Substitutions in an antibody Fv against an AsnC/Lrp protein

The target is a bacterial transcription regulator AsnC/Lrp ligand binding domain-containing protein.

Target sequence: MAVTAWVLVQTEIGHARAVADAIAAADYDRVRVLCADTVTGPHDIIARFEGDDLDAISSAVENVVSNVGGVQNTVTCLSMWVG

Starting Fv: VH: EVQLLESGGGLEQPGGSLRLSCVVSGFTFSLYRMNWVRQAPGKGLEWVAIIRGDEGEKYHADSVKGRFTISRDDSKNTLFLQMNNLRAEDTAVYYCTTRMPGEPPNLVSFWGQGTLVTVSS VL: DIVMTQSPLSLPVSPGEPASISCRSTQSLLINSRKRLDWYLQKPGQSPQLLIYLASYRASGVPDRFSGSGSGTYFTLKISRVEAEDFGVYYCVQTLQSPRTFGQGTKLEIK

Modelled complex:
């Protein structure tokens, strides 16, 4: 069943938009990026992922998102909503 | 080092079948959707098929829908294209390809060298 | 399917001169503030390679003499000064919907 998560990304100064756009444009297998927006606050990007399962999201964040140049850290927040 | 290696091309008659393979190394294959793109001799590029996940969404161009089927085996790092009911217009070099983040935050694409399919009338 | 139309189909140019190639789609490629239009270059005897993604970002390793721009249905690739390694066929492709569809190609060739 599909799962959704919010991925909060902290980037090097000046890189937020380019990082968000790279996250949005990559050819992901078992996930898709529903949005990737630059934001104010303690993180620079909020992206929403939909994945086949939690492992899919975890893999994409760990192995694709975290490897985008300019990414300093990520936090993955699962949706807590039921209906 | 990323490598994509196509195989399985050859000469076939109209109405025949071929199965193309693309063996991948140098990256985690299961993280990326895979694509077949073809190029008829002296012609432009055509995106033939895309696959996401081994049970997931498959998309085929109208020109091949119903005749070609894209598939993948993540345990063998291999992408496939089953081509049935071949026609002369399917004559082309077939490439497998994907794209992923490079360094710095920019994308890069990877392509195989291609495998030639010839369908003689 | 979204039809992509390139102009010109052949562009003779001398090295050192600028070049401009256009691409038009039958529907807007804009979604969520992103323009789902890529450019590929196929040099003679080589596989295609990604040049520009999301209308304006250069792919990794692409020199800054290449730039892309555009709006919903009309996009332009510019080369500020053509160099010897830039000759080949340039393709636009929409990545808004599957299947992705290419333009016809523009052959950049020595004048």

All structures and binding outcomes here are computed predictions, not measurements.

Step 1. The substitution is L:Arg36Leu (H: and L: mark the Fv's heavy and light chains, each numbered sequentially; target residues have no prefix). This CDR-L1 arginine hydrogen-bonds to the backbone of Ala24. By the model, the variant is less likely to bind than the starting Fv, which remains the running best. No reliable pose emerges, but leucine's side chain cannot donate that bond, a plausible cost.

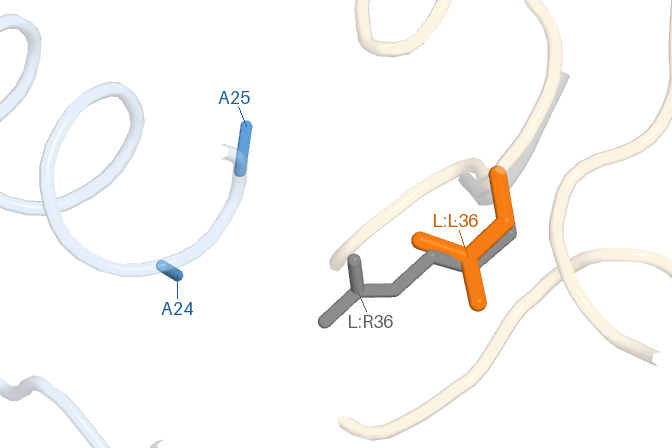
L:Arg36Leu near Ala24 and Ala25, with the old side chain gray, the new one orange and target residues blue. Dashes in these pictures mark polar contacts in a single prediction; the text goes by what most predictions agree on, which may be fewer bonds.

Step 2. H:Ile51Val shortens a CDR-H2 residue that only grazes Asp29. The predicted chance of binding falls, and the model cannot place the variant with confidence. So faint a contact does not explain the loss.

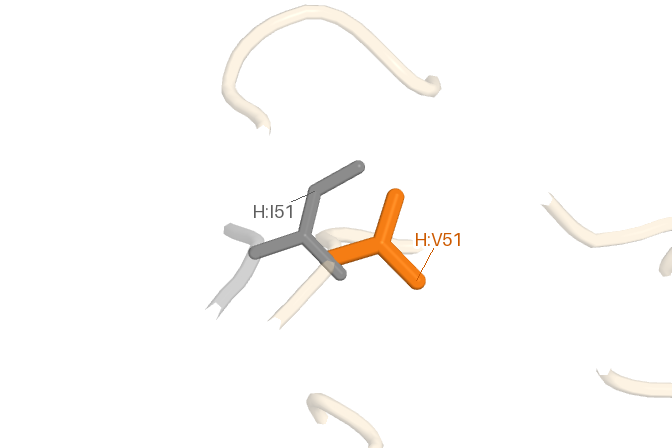
H:Ile51Val, with no target residue near enough to draw.

Step 3. H:Arg33Ala trims a CDR-H1 arginine that packs against Asp27 and Tyr28. It makes a salt bridge and a backbone-to-backbone hydrogen bond with Asp27, and also bonds to the Tyr28 backbone. The model rates the variant more likely to bind, and it becomes the running best. Alanine keeps the backbone bond and packing at Asp27. Elsewhere, H:Gly53 pairs backbones with Asp29 and L:Asn32 bonds to the Leu34 backbone, while H:Arg99 loses a hydrogen bond to Asp27. The smaller side chain may let the loops seat better, outweighing the lost salt bridge.

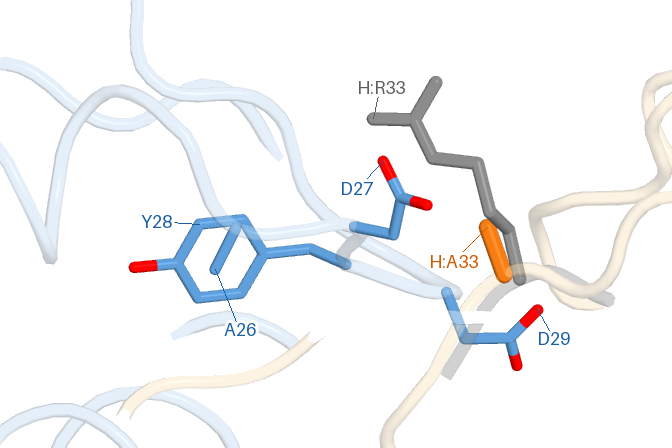
H:Arg33Ala beside target residues Ala26 to Asp29.

Step 4. H:Leu31Arg + H:Tyr32Thr changes neighbours in CDR-H1. The leucine pairs backbones with Asp29 and lies against Ser59, Asn63 and Val64; the tyrosine also rests on Val64. Binding becomes less likely in the model, and the pose is uncertain. Losing nonpolar cover over Val64 could be responsible, though the two effects are not separated.

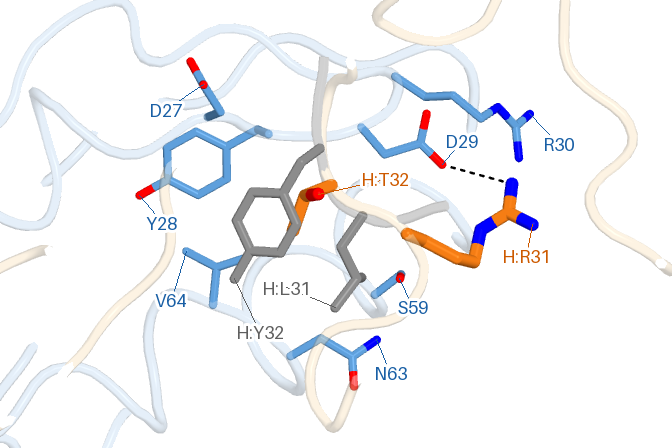
H:Leu31Arg + H:Tyr32Thr with target Asp29, Ser59, Asn63 and Val64.

Step 5. H:Arg52Asn + H:Leu107Val shortens a CDR-H2 arginine lying against Asp29 and a CDR-H3 leucine covering Ala25 and Ala26. This pair is far less likely to bind, by the model, and yields no dependable complex. Either shorter side chain might fail to reach its partners.

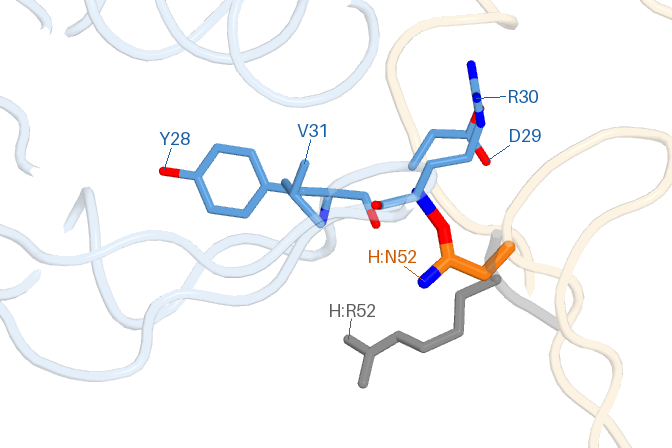
H:Arg52Asn beside target residues Tyr28 to Val31.

Step 6. H:Leu107Pro changes only the leucine over Ala25 and Ala26. The modelled likelihood of binding drops sharply. There is no trustworthy pose to inspect, but proline has less reach and restricts the backbone, so it may uncover the alanines or distort CDR-H3.

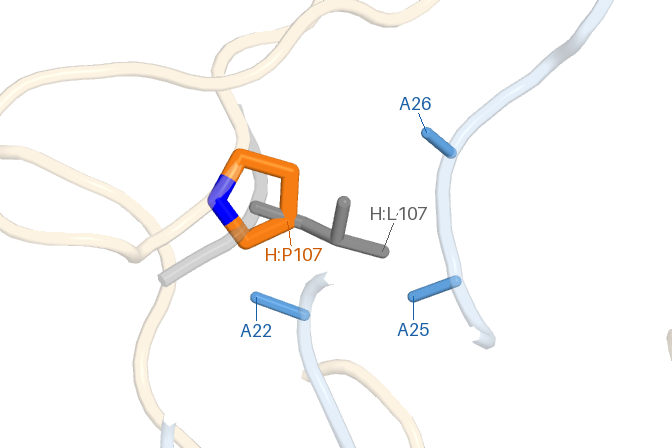
H:Leu107Pro with target Ala22, Ala25 and Ala26.

Step 7. H:Leu107Ile replaces the same leucine, on Ala25 and Ala26, with its isomer. The model finds binding about equally likely, so the running best keeps leucine. Isoleucine covers both alanines and Ala22, while L:Tyr57 loses a hydrogen bond to Arg17. This patch seems to accept either branching pattern in an aliphatic side chain of this size.

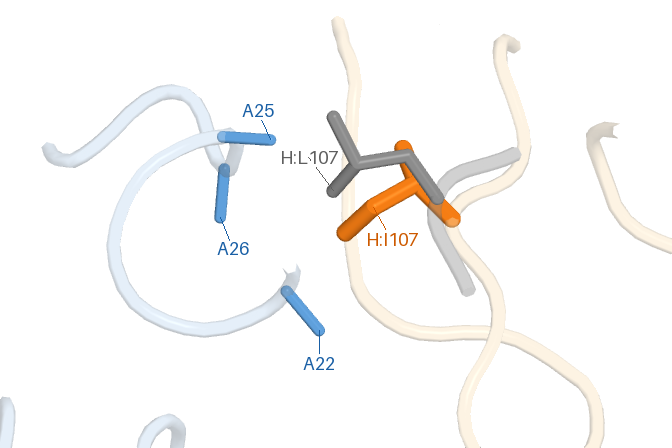
H:Leu107Ile with target Ala22, Ala25 and Ala26.

Step 8. H:Gly53His + H:Glu103Tyr adds rings to CDR-H2 and CDR-H3. The glycine bonds to Asp29 through its backbone, and the glutamate merely brushes Asn67 and Gly69. The prediction is essentially unchanged, and neither substitution is kept. Histidine retains a bond to Asp29, gives up the backbone pairing, and bonds to and packs against Arg30. Tyrosine rests on Gly69. These gains may be offset by the lost pairing and by H:Arg52 now approaching the like-charged Arg32.

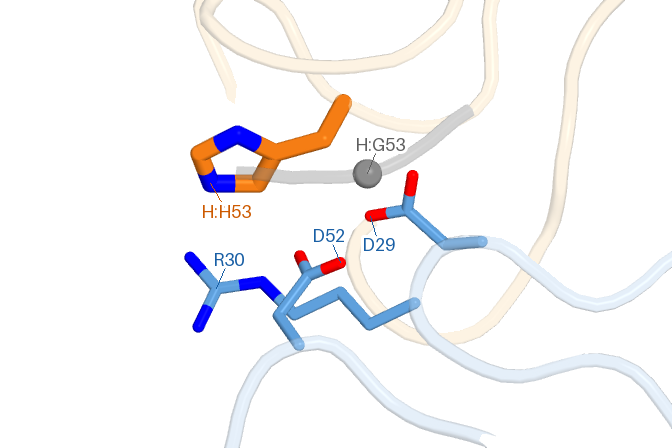
H:Gly53His with target Asp29, Arg30 and Asp52.

Step 9. H:Ala33Val + H:Thr98Asn alters the CDR-H1 alanine that packs and pairs backbones with Asp27, plus a CDR-H3 threonine in marginal contact with that aspartate. The model judges binding much less likely and settles on no clear arrangement. Branched valine may crowd the backbone pairing, but the asparagine could equally be responsible.

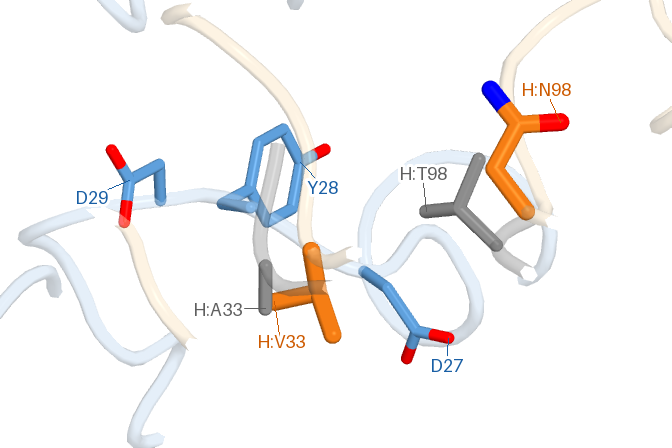
H:Ala33Val + H:Thr98Asn with target Asp27, Tyr28 and Asp29.

Step 10. H:Ser30Leu enlarges a CDR-H1 serine that scarcely reaches Asp29. By the model, the result is less likely to bind. Its placement is unreliable, so contacts offer no explanation; a bulky nonpolar group may simply suit this polar edge poorly.

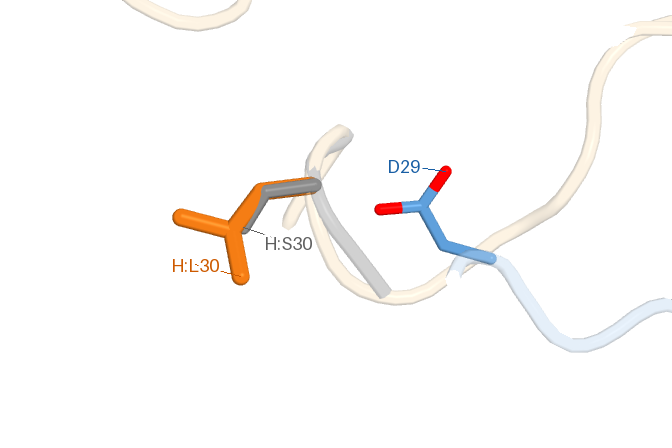
H:Ser30Leu near target Asp29.

Step 11. H:Tyr32Val removes the CDR-H1 ring that rests on Val64. Predicted binding becomes far less likely, with no well-defined pose. Valine is nonpolar too, which suggests that the position needs the ring's reach or shape.

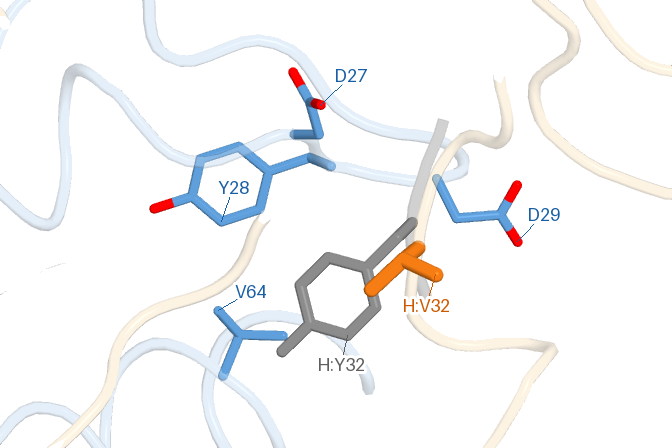
H:Tyr32Val with target Asp27, Tyr28, Asp29 and Val64.

Step 12. H:Tyr32Gly removes the same side chain from Val64 entirely. The computed chance of binding is lower than for the running best, and the complex is unresolved. Lost ring packing would fit both substitutions here. Valine's larger penalty might reflect branching next to the backbone bonds made by H:Leu31 and H:Ala33.

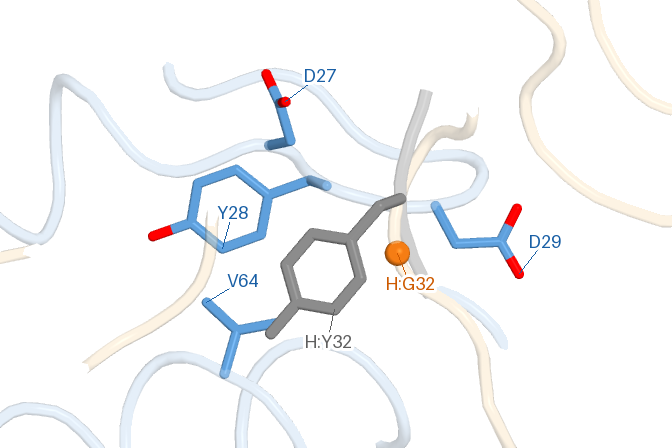
H:Tyr32Gly with target Asp27, Tyr28, Asp29 and Val64.

Step 13. H:Pro104Gly replaces a CDR-H3 proline that has no consistent contact with the target. The variant is far more likely to bind, by the model, and the substitution joins H:Arg33Ala in the running best. Glycine forms a backbone-to-backbone hydrogen bond with Gly69. H:Pro101 gains Asn67 and leaves Ala26, H:Pro105 leaves Val19, and H:Arg99 loses its backbone pairing with Asp27. Glycine has the amide hydrogen and flexibility that proline lacks, which probably lets the loop meet Gly69.

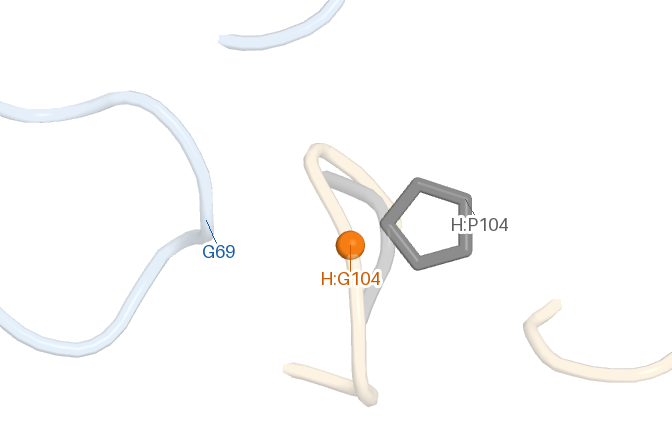
H:Pro104Gly near target Gly69.

Step 14. H:Pro101Gly + H:Asn106Glu is also in CDR-H3. The proline sits against Val64, Asn67 and Val68, while the asparagine lightly touches Ala22 and Val68. The model makes binding much less likely. Neither new residue holds a lasting contact, and H:Ala33 loses its backbone bond to Asp27. Lost proline packing is a likely cause, although the added negative charge may contribute.

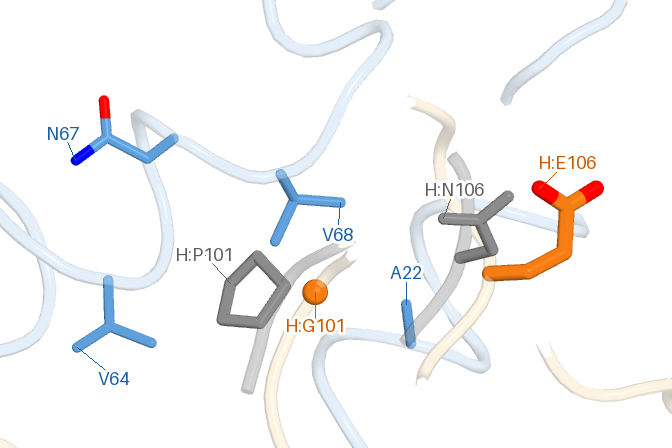
H:Pro101Gly + H:Asn106Glu with target Ala22, Val64, Asn67 and Val68.

Step 15. H:Arg99Gln + L:Tyr53Phe changes a CDR-H3 arginine that lies along Ala26 and Asp27, forming a salt bridge with the latter, and a framework tyrosine against Ala25. The predicted likelihood of binding falls steeply. Glutamine still touches Asp27 and bonds to the Ala25 backbone, and phenylalanine keeps the Ala25 packing. The missing salt bridge is the leading suspect, though it is not tested alone.

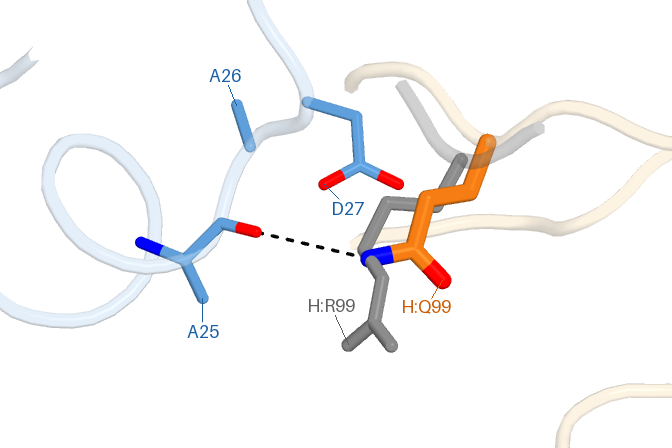
H:Arg99Gln with target Ala25, Ala26 and Asp27.

Step 16. H:Pro105Ile replaces the CDR-H3 proline lying on His15 and Ala18. Binding is about as likely as before in the model, and proline stays. Isoleucine keeps those contacts and extends to Val19, Gly69 and Gly70. The wider packing may only compensate for lost loop rigidity.

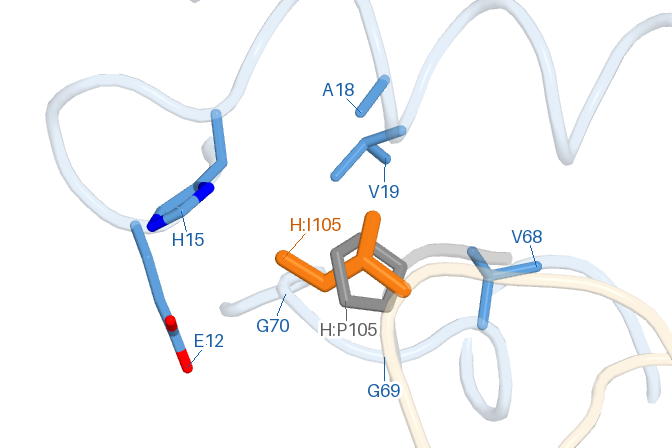
H:Pro105Ile with target His15, Ala18, Val19, Gly69 and Gly70.

Step 17. H:Leu31Ala + L:Tyr57Trp involves both chains. The CDR-H1 leucine pairs backbones with Asp29 and touches Ser59, Asn63 and Val64; the CDR-L2 tyrosine packs against and hydrogen-bonds to Asp21. The model finds this variant more likely to bind, and both substitutions enter the running best. Alanine keeps the Asp29 bond and Asn63 contact, while H:Thr28 now packs against Asn63 and H:Tyr32 bonds to its backbone. Tryptophan preserves the Asp21 interactions and spreads over Arg17 and Ala18. The broader ring, a closer CDR-H1 fit, or both may account for the gain.

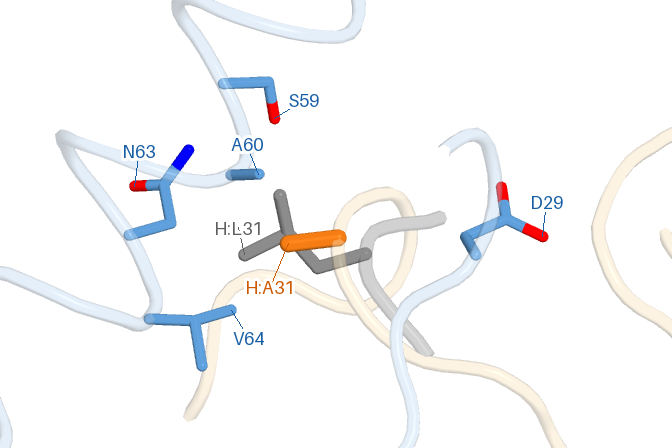
H:Leu31Ala with target Asp29, Ser59, Asn63 and Val64.

Step 18. H:Arg99His + L:Trp57Tyr replaces the arginine that forms a salt bridge with Asp27 and bonds to the Ala25 backbone, and reverts the tryptophan covering Arg17, Ala18 and Asp21. Binding is predicted to be less likely, so the running best stands. Histidine touches Asp27 and bonds to it through its backbone, without a salt bridge, and tyrosine contacts only Asp21. The lost charge and the smaller ring could each contribute.

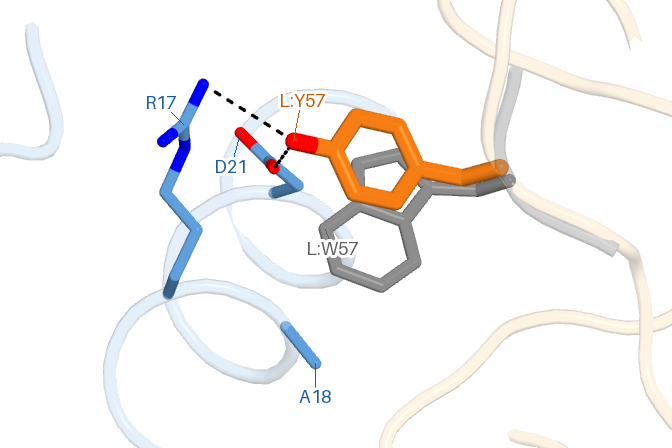
L:Trp57Tyr with target Arg17, Ala18 and Asp21.

The best design overall carries H:Leu31Ala + H:Arg33Ala + H:Pro104Gly + L:Tyr57Trp. By the model, it is far more likely to bind than the starting Fv, and its interface is predicted with confidence.

Final Fv: VH: EVQLLESGGGLEQPGGSLRLSCVVSGFTFSAYAMNWVRQAPGKGLEWVAIIRGDEGEKYHADSVKGRFTISRDDSKNTLFLQMNNLRAEDTAVYYCTTRMPGEGPNLVSFWGQGTLVTVSS VL: DIVMTQSPLSLPVSPGEPASISCRSTQSLLINSRKRLDWYLQKPGQSPQLLIYLASWRASGVPDRFSGSGSGTYFTLKISRVEAEDFGVYYCVQTLQSPRTFGQGTKLEIK

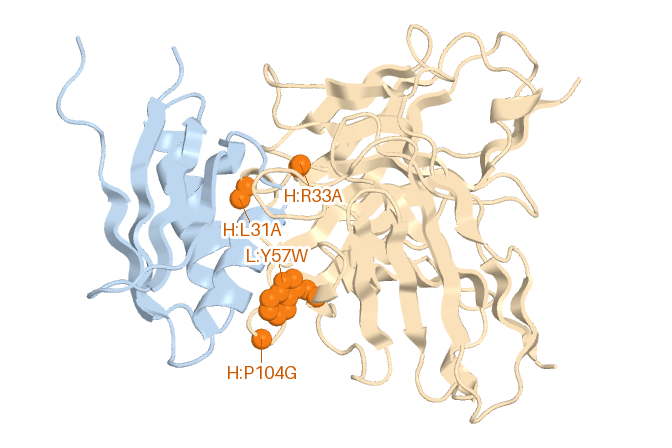
The whole final complex, with the target pale blue, the Fv pale orange and side chains that differ from the start as orange spheres.

The predictions favor a binder that pairs with this target's backbone through small residues: H:Ala33 at Asp27, H:Gly104 at Gly69 and H:Ala31 at Asp29, the last tested only alongside another substitution. Arginines meet the acidic side chains, with H:Arg99 and L:Arg100 at Asp27, H:Arg72 at Asp29 and L:Arg34 at Asp21. Of these, only H:Arg99 is varied, and both paired variants lacking it fare worse.

For packing, the model favors the H:Tyr32 ring on Val64 and leucine or isoleucine at H:107 over Ala25 and Ala26. Paired substitutions also point to H:Pro101 against Val64, Asn67 and Val68, and to a broad ring at L:57 across Arg17, Ala18 and Asp21. The predictions argue against shrinking H:Tyr32, placing proline at H:107, putting leucine in place of L:Arg36 or H:Ser30, and trimming H:Ile51. Extra contacts alone, as with H:Pro105Ile, need not make predicted binding more likely.